Nanobody recognition of stage III sporulation protein D

The target is stage III sporulation protein D from Eubacteriales, represented by a sequence that may cover only one domain. Its binding site is largely helical, with a patch of aromatic and small side chains next to a cluster of glutamates. The structures here are computed rather than measured, so every effect on binding is a prediction.

Target sequence: MERWAYEYFRRCEIEERCKQEAEWLLDHPKDGVRKIAGEFCISKSQVHRDLHELKHIDDDLYIQCRNILRRHRRSR

Starting nanobody, numbered sequentially rather than by an antibody scheme: QLQLVESGGGLVQAGGSLRLSCTASGSISNVGWFRQGPGKEREFVAVIFVPSDNTYYVDSVKGRFTISRDNAKNTLYLQMNSLKSEDTAVYYCAAHSANRGYPLYWGKGTRVTVSS

This is the structural model for those sequences.
Amino acid sequence: MERWAYEYFRRCEIEERCKQEAEWLLDHPKDGVRKIAGEFCISKSQVHRDLHELKHIDDDLYIQCRNILRRHRRSR
Amino acid sequence: QLQLVESGGGLVQAGGSLRLSCTASGSISNVGWFRQGPGKEREFVAVIFVPSDNTYYVDSVKGRFTISRDNAKNTLYLQMNSLKSEDTAVYYCAAHSANRGYPLYWGKGTRVTVSS
Repeated sequence: MERWAYEYFRRCEIEERCKQEAEWLLDHPKDGVRKIAGEFCISKSQVHRDLHELKHIDDDLYIQCRNILRRHRRSR
Repeated sequence: QLQLVESGGGLVQAGGSLRLSCTASGSISNVGWFRQGPGKEREFVAVIFVPSDNTYYVDSVKGRFTISRDNAKNTLYLQMNSLKSEDTAVYYCAAHSANRGYPLYWGKGTRVTVSS
């Protein structure tokens, strides 16, 4: 019935969540995906999908988050 | 429950401006505007997210409409500039709690008529 109106609103909510997860990671660069998942009350898999979705929303932000997470693997 | 009351609708000539207000009866989280034109389905117009204050707009109103809020007054605004006849609609304010996909609360609407 009003599917297109709610679909666009939902796309805005998803974009906002992705950006909020990214900004939280930038403010807390030593925290991993598990901590983000807890903070936002979502699964780790959803966090991974959200951070990958940033490629379509803000590629510079995506690269920053990816680089932070790669440092975690190197620093153990 | 949360109640939302819209105001500021009216008759305006094409190219004109109008400012809508939506006052909430209590604390609100994410809030937005929807509209329903004659013979059309209700459509998304704009949303502002808290606490970020990030805003999002449907493409047809970008650059013409500005959503804003006043936390002290629990009030949401929609500044509408460069109005067109296709903006004629009943405008609804809607609010929801964070992390939900759909609005939980709706106002009764305020009518905007743009004459050519």

At the outset, the binder's framework residues F34, F44, V47 and V58 together cover target A5, Y8, F9 and C12, while R42 meets target E2. In and around the second binding loop, CDR2, binder F49, S52, N54 and Y56 converge on target E16. From CDR3, H96 reaches target F9 and E13, and Y102 and P103 rest against target Y6. Each mutant is made from, and compared with, the best design so far, called the baseline.

The mutant Y56->H/H96->D is a poorer predicted binder than the starting design, which remains the baseline. Y56 lies against target C12, E15 and E16 and hydrogen-bonds to E16, while H96 touches target F9 and hydrogen-bonds to E13. The mutant cannot be placed reliably on the target. An aspartate beside E13 would plausibly be repelled, but the loss of the tyrosine may matter too.

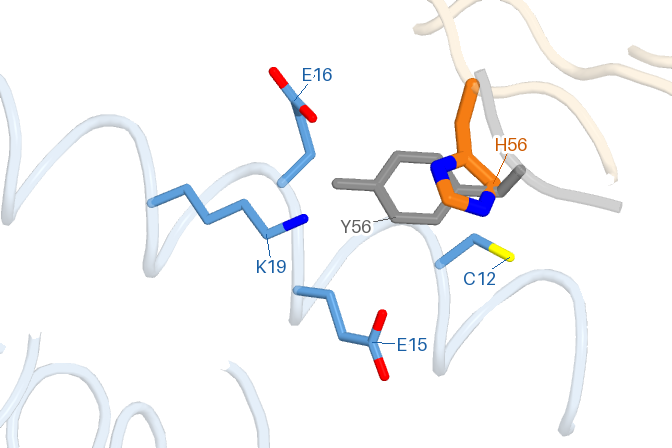
Y56->H beside target C12, E15, E16 and K19, with the old side chain gray, the new one orange and target residues blue. Each close-up shows one of several predicted models, with close polar atoms joined by dashes; the text counts only contacts that most of the models share.

H96->R gives a better predicted binder and becomes the baseline. The histidine's hydrogen bond to target E13 gives way to a salt bridge, suggesting that a positive charge suits this acidic spot. Position 96 loses its contact with target F9 in this model, but binder L104 now meets that ring, and binder N30 gains a hydrogen bond to E13.

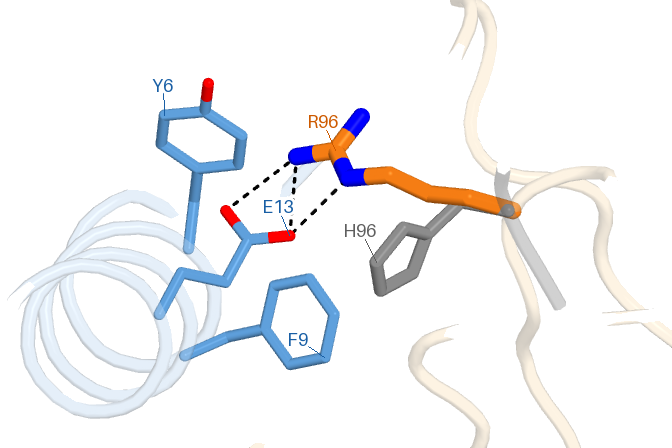
H96->R with target Y6, F9 and E13.

With I28->V, in CDR1, the nanobody is again a better predicted binder, and the mutation is kept. Neither side chain makes lasting contact with the target, but nearby binder N30 now leans on target F9. The smaller valine may act indirectly, by changing how the loop settles.

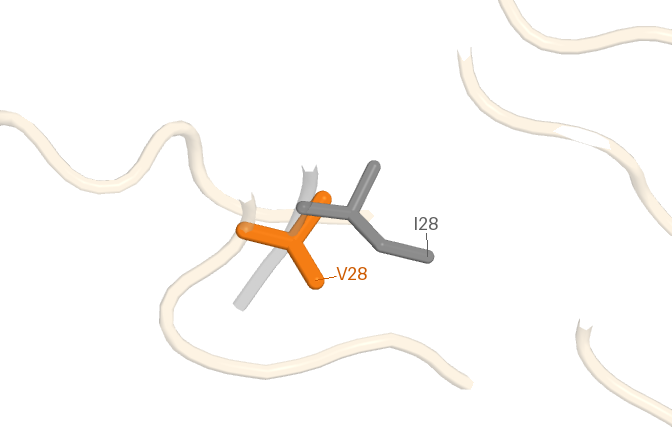
I28->V, with no target residue near enough to show.

S52->Q/N54->Q/Y56->V is a far poorer predicted binder and is discarded. All three original residues hydrogen-bond to target E16, and the mutant has no dependable binding geometry. Valine lacks both the ring and the hydroxyl of tyrosine, and the longer glutamines may misplace their donor groups, although these effects cannot be separated.

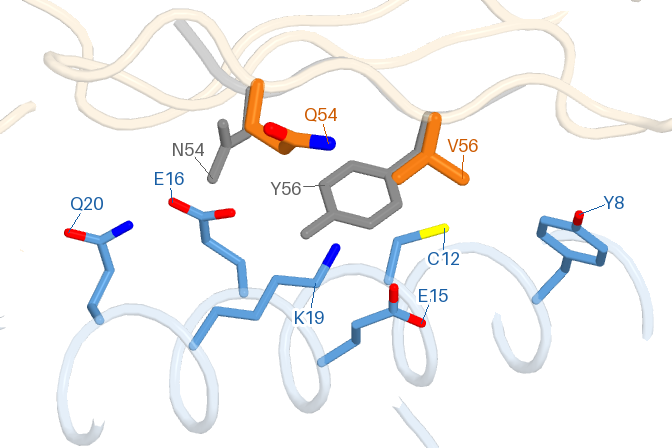
Y56->V and N54->Q, overlaid on the baseline pose, with target Y8, C12, E15, E16, K19 and Q20.

P103->T yields a poorer predicted binder, so the baseline keeps its proline. Although this CDR3 position touches target Y6 in the starting design, neither proline nor threonine holds a contact at this stage. The contacts do not explain the decline.

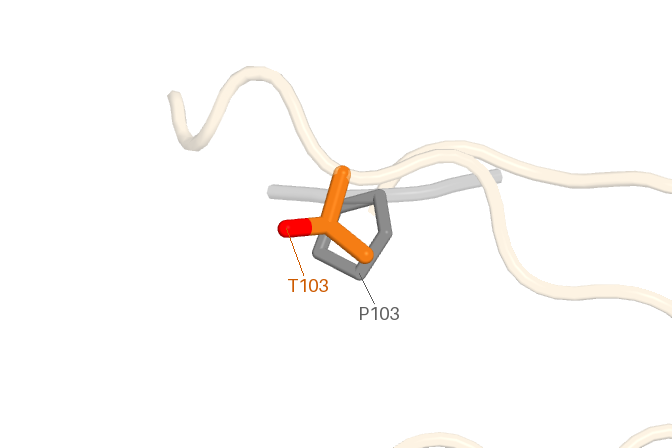
P103->T, with no target residue in drawing range.

The pair N30->E/S52->A makes a far poorer predicted binder and is dropped. In the baseline, N30 touches target F9 and hydrogen-bonds to E13, and S52 hydrogen-bonds to target E16. The mutant's placement is uncertain. Glutamate would bring a negative charge close to E13, and alanine cannot donate a side-chain hydrogen bond to E16, so either could contribute.

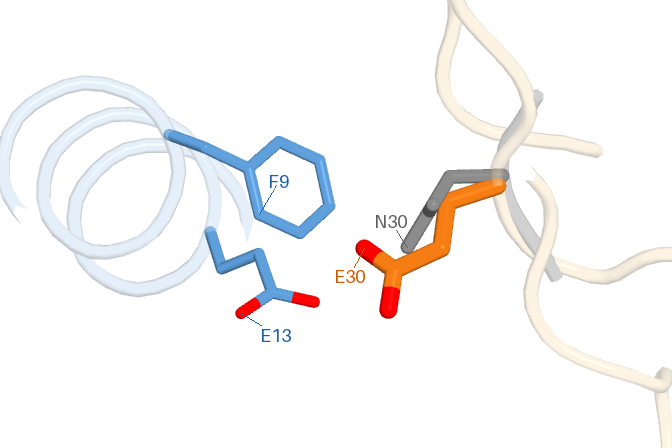
N30->E, overlaid on the baseline pose, with target F9 and E13.

F49->Y is a far poorer predicted binder, and phenylalanine stays. Its ring sits against target C12, E13 and E16 in the middle of the site, and one added hydroxyl leaves the model without a convincing arrangement. The likely inference is that this spot has little room for an extra polar group.

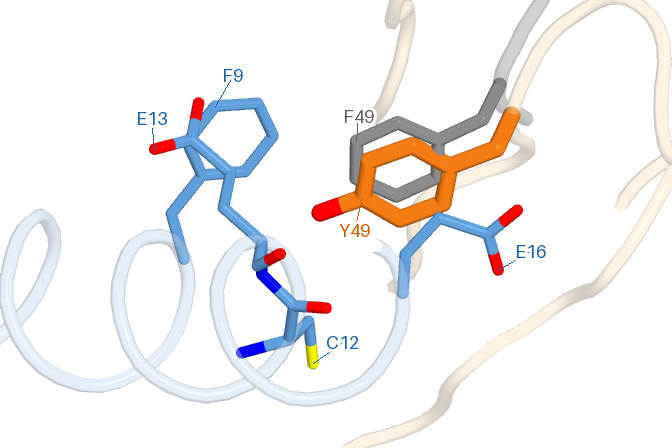
F49->Y among target F9, C12, E13 and E16.

N30->S/N54->R/A98->S is a better predicted binder, and all three mutations enter the baseline. Where N54 hydrogen-bonds to target E16, R54 forms salt bridges with both E16 and E23. It also lies along target K19, despite their like charges. S30 only grazes target F9 and E13, giving up the asparagine's hydrogen bond, and position 98 has no lasting contact before or after. The new salt bridges are an attractive explanation, but no mutant tests the arginine alone.

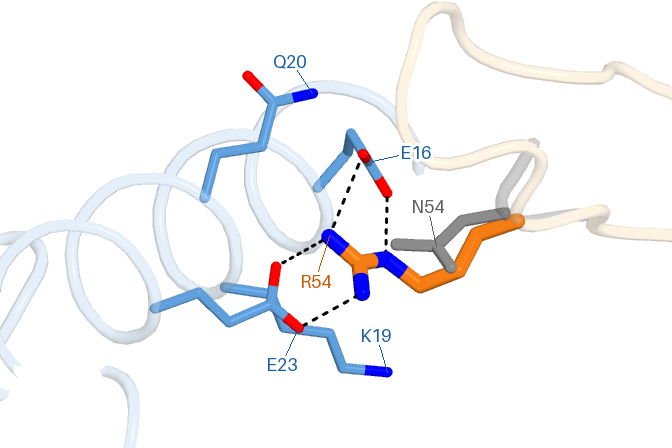
N54->R with target E16, K19, Q20 and E23.

G101->A leaves predicted binding about the same and is not adopted. Neither residue engages the target consistently, so an added methyl group at this point in CDR3 seems to matter little.

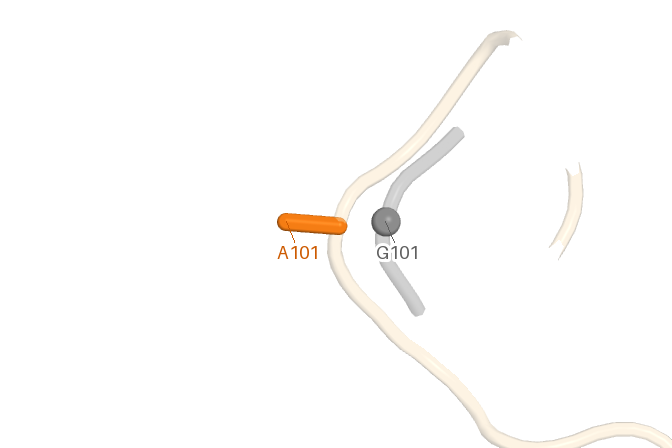
G101->A, with no target residue close enough to appear.

F49->S produces a far poorer predicted binder and is rejected. The phenylalanine's packing against target C12, E13 and E16 is replaced by no well-defined complex. Serine is small and polar, and probably cannot supply the nonpolar surface that the ring provides.

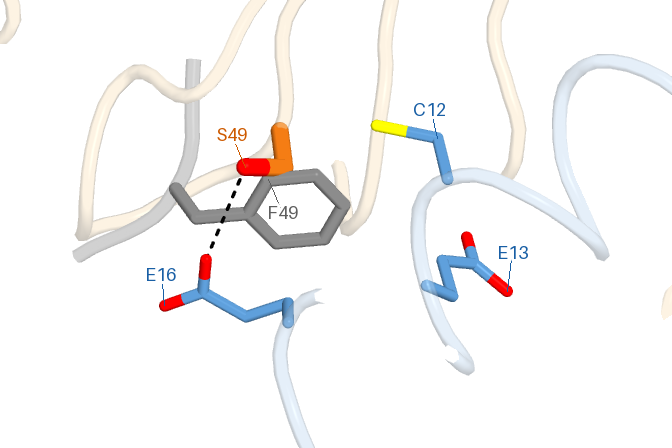
F49->S facing target C12, E13 and E16.

Y56->L is also a far poorer predicted binder, leaving the baseline unchanged. The tyrosine rests on target C12 and E15 and hydrogen-bonds to E16, whereas the leucine mutant finds no reliable position. Hydrophobic bulk alone appears insufficient here, and the flat ring, the hydroxyl or both seem to be needed.

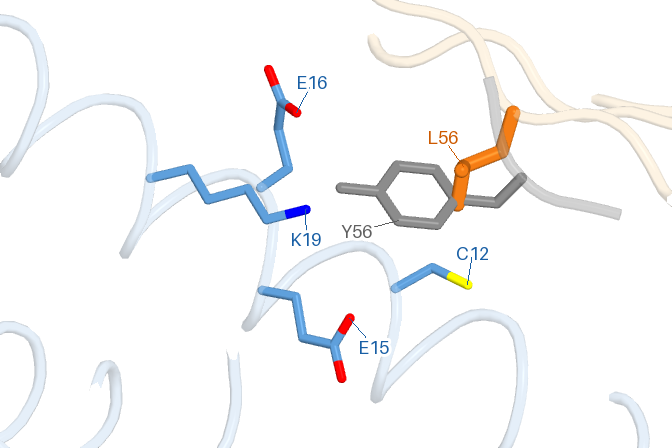
Y56->L beside target C12, E15, E16 and K19.

As a predicted binder, V31->M/D53->G/Y102->D is about equal to the baseline, and it is not carried forward. Positions 31 and 53 make no persistent contact in either form, and D102 loses only the tyrosine's glancing touch on target Y6 and R10. Elsewhere, binder R100 gains contact with target C41 while R54 loses its packing against target E16. These changes may be minor or may offset one another.

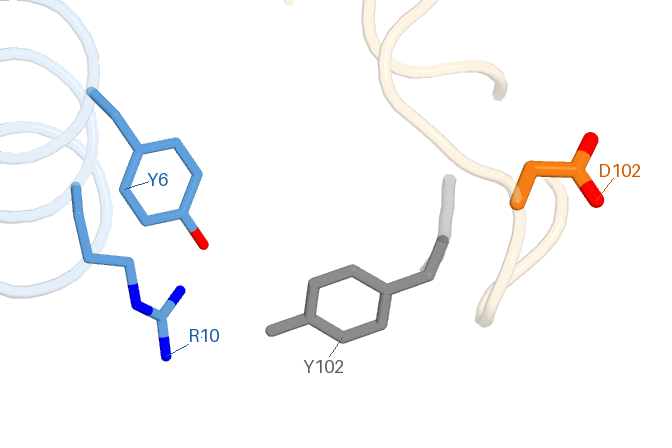
Y102->D with target Y6 and R10.

F49->P makes a poorer predicted binder and is set aside. Proline still meets target C12, E13 and E16, and binder S30 now contacts target F9 and E13, with a hydrogen bond to the latter. The contacts alone therefore do not account for the loss. Perhaps a nonpolar ring preserves the arrangement where tyrosine and serine do not, while proline fills the space less well or strains the backbone.

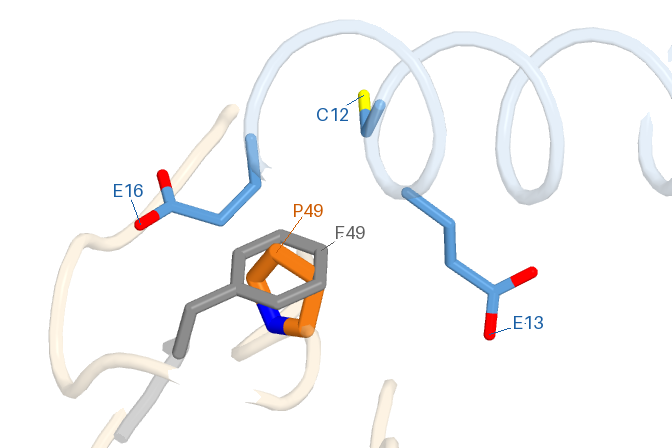
F49->P against target C12, E13 and E16.

The combination F49->P/R100->G/Y102->D is likewise a poorer predicted binder and is not kept. P49 and S30 make the same contacts as in the single mutant. Position 100 has no steady partner either way, and the faint contact of Y102 with target Y6 and R10 disappears. The CDR3 mutations evidently do not make up for the proline.

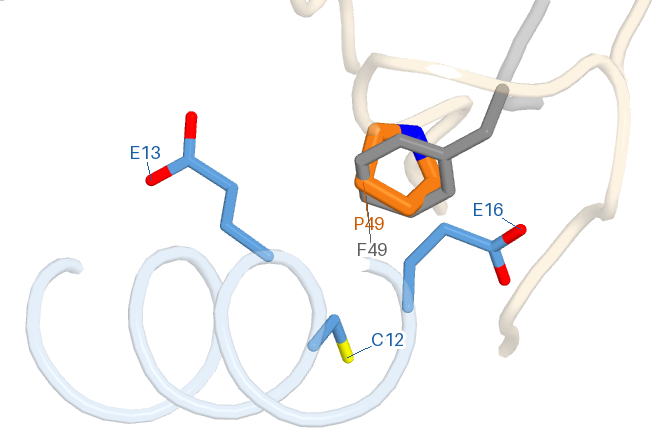
F49->P in the triple mutant, with target C12, E13 and E16.

S52->R/L104->V is a poorer predicted binder, so the baseline stands. R52 trades the serine's hydrogen bond to target E16 for salt bridges with target E23 and D27, while the shorter V104 no longer reaches target F9. Added salt bridges thus do not guarantee improvement. They may be outweighed by what is lost at E16, at F9 or at both.

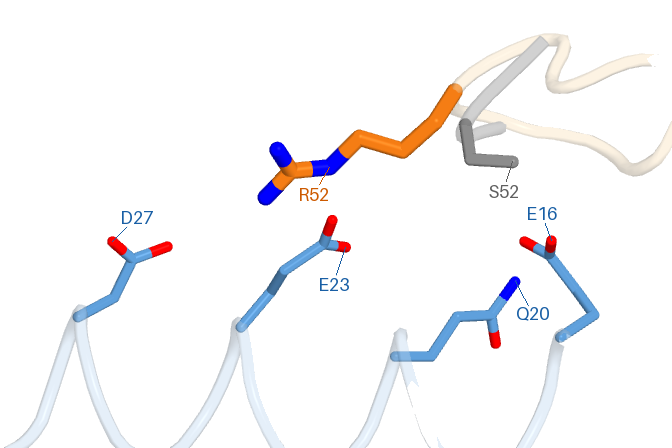
S52->R with target E16, Q20, E23 and D27.

V31->M/S97->G is a comparable predicted binder, and neither mutation is retained. The old and new residues alike lack stable contact with the target, consistent with tolerance at these two positions.

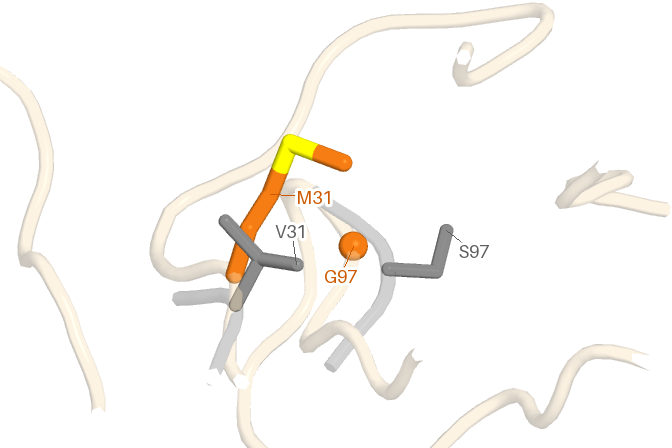
V31->M and S97->G, with no target residue near enough to draw.

P51->S/P103->T gives a better predicted binder and becomes the baseline. Unlike the proline, which has no regular partner, S51 hydrogen-bonds to target Q20, and binder F34 gains contact with target M1. Position 103 still holds no contact. Since P103->T alone is unfavorable in an earlier baseline, the serine is the likelier source of the gain, though it is not tested separately.

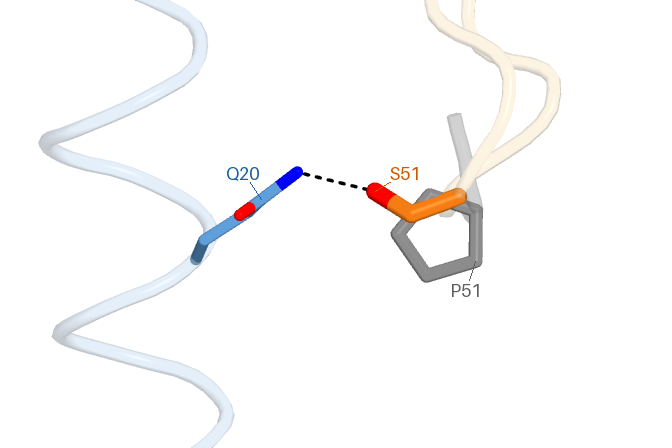
P51->S beside target Q20.

F49->R/Y56->Q/R96->K is a far poorer predicted binder and is discarded. The original residues together span target F9, C12, E13, E15 and E16, and the mutant cannot be positioned with confidence. Lysine preserves the charge that pairs with E13, so removal of the two aromatic rings is a plausible cause, but a cost from the lysine cannot be excluded.

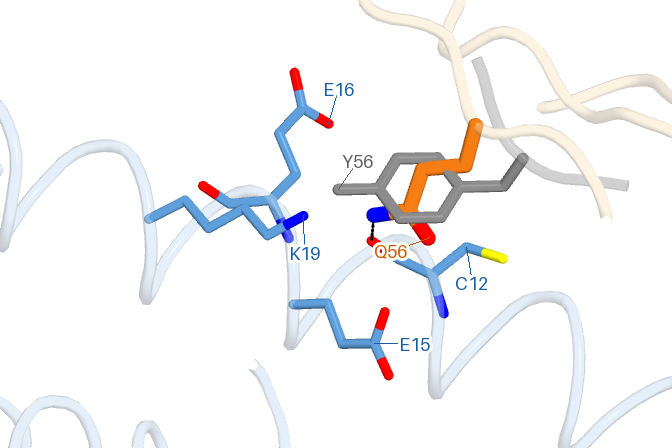
Y56->Q with target C12, E15, E16 and K19.

With S30->Y/F49->W/Y56->W, the nanobody is a far poorer predicted binder, and the baseline is retained. S30 only brushes target F9, while F49 and Y56 both lie against target C12 and E16. No trustworthy complex emerges for the mutant. Three larger side chains may crowd the helix, and tryptophan also lacks the hydroxyl that Y56 offers to E16.

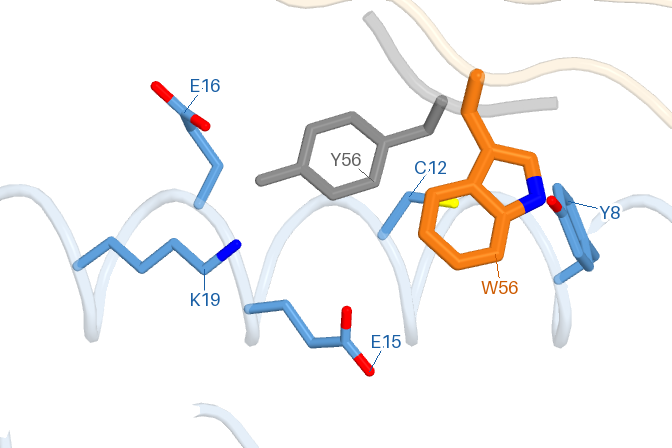
Y56->W with target Y8, C12, E15, E16 and K19.

The best design overall carries I28->V/N30->S/P51->S/N54->R/H96->R/A98->S/P103->T. It is a far better predicted binder than the starting nanobody, and its interface is modeled with moderate confidence.

Final sequence: QLQLVESGGGLVQAGGSLRLSCTASGSVSSVGWFRQGPGKEREFVAVIFVSSDRTYYVDSVKGRFTISRDNAKNTLYLQMNSLKSEDTAVYYCAARSSNRGYTLYWGKGTRVTVSS

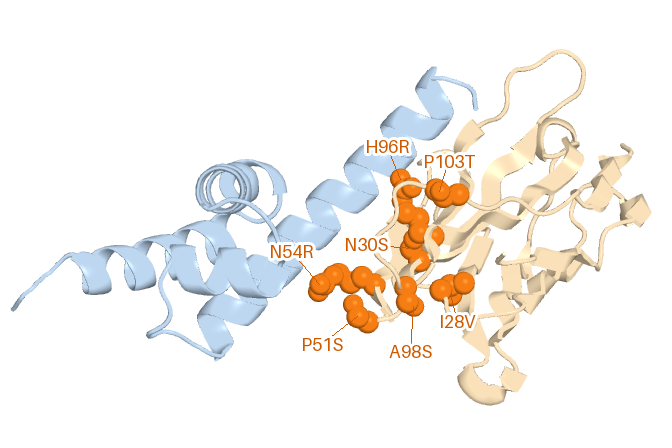
The whole final complex, with the target pale blue, the binder pale orange and side chains that differ from the start as orange spheres.

For this target, the predictions favor a binder that covers the nonpolar patch and surrounds the adjacent glutamates with hydrogen-bond donors and positive charge. The central binder residues are phenylalanine at 49 and tyrosine at 56, both lying over target C12 and E16. Hydrophobic side chains at binder positions 34, 44, 47, 58, 104 and 106 extend the cover across target M1, A5, Y8 and F9, although most of these are never varied. On the polar side, arginine at 96 is favored opposite target E13. Arginine at 54 bridging target E16 and E23, serine at 52 bonding to E16 and serine at 51 reaching target Q20 also appear suitable, with support only from combined mutations.

The predictions disfavor every tested replacement of binder F49 or Y56, even one as modest as F49->Y. Less directly, they argue against acidic residues at binder positions 30 and 96, near target E13, and against giving up hydrogen bonds to E16 or packing on F9 for more distant salt bridges. Loop positions without steady contacts are often tolerant, but they can shift predicted binding in either direction.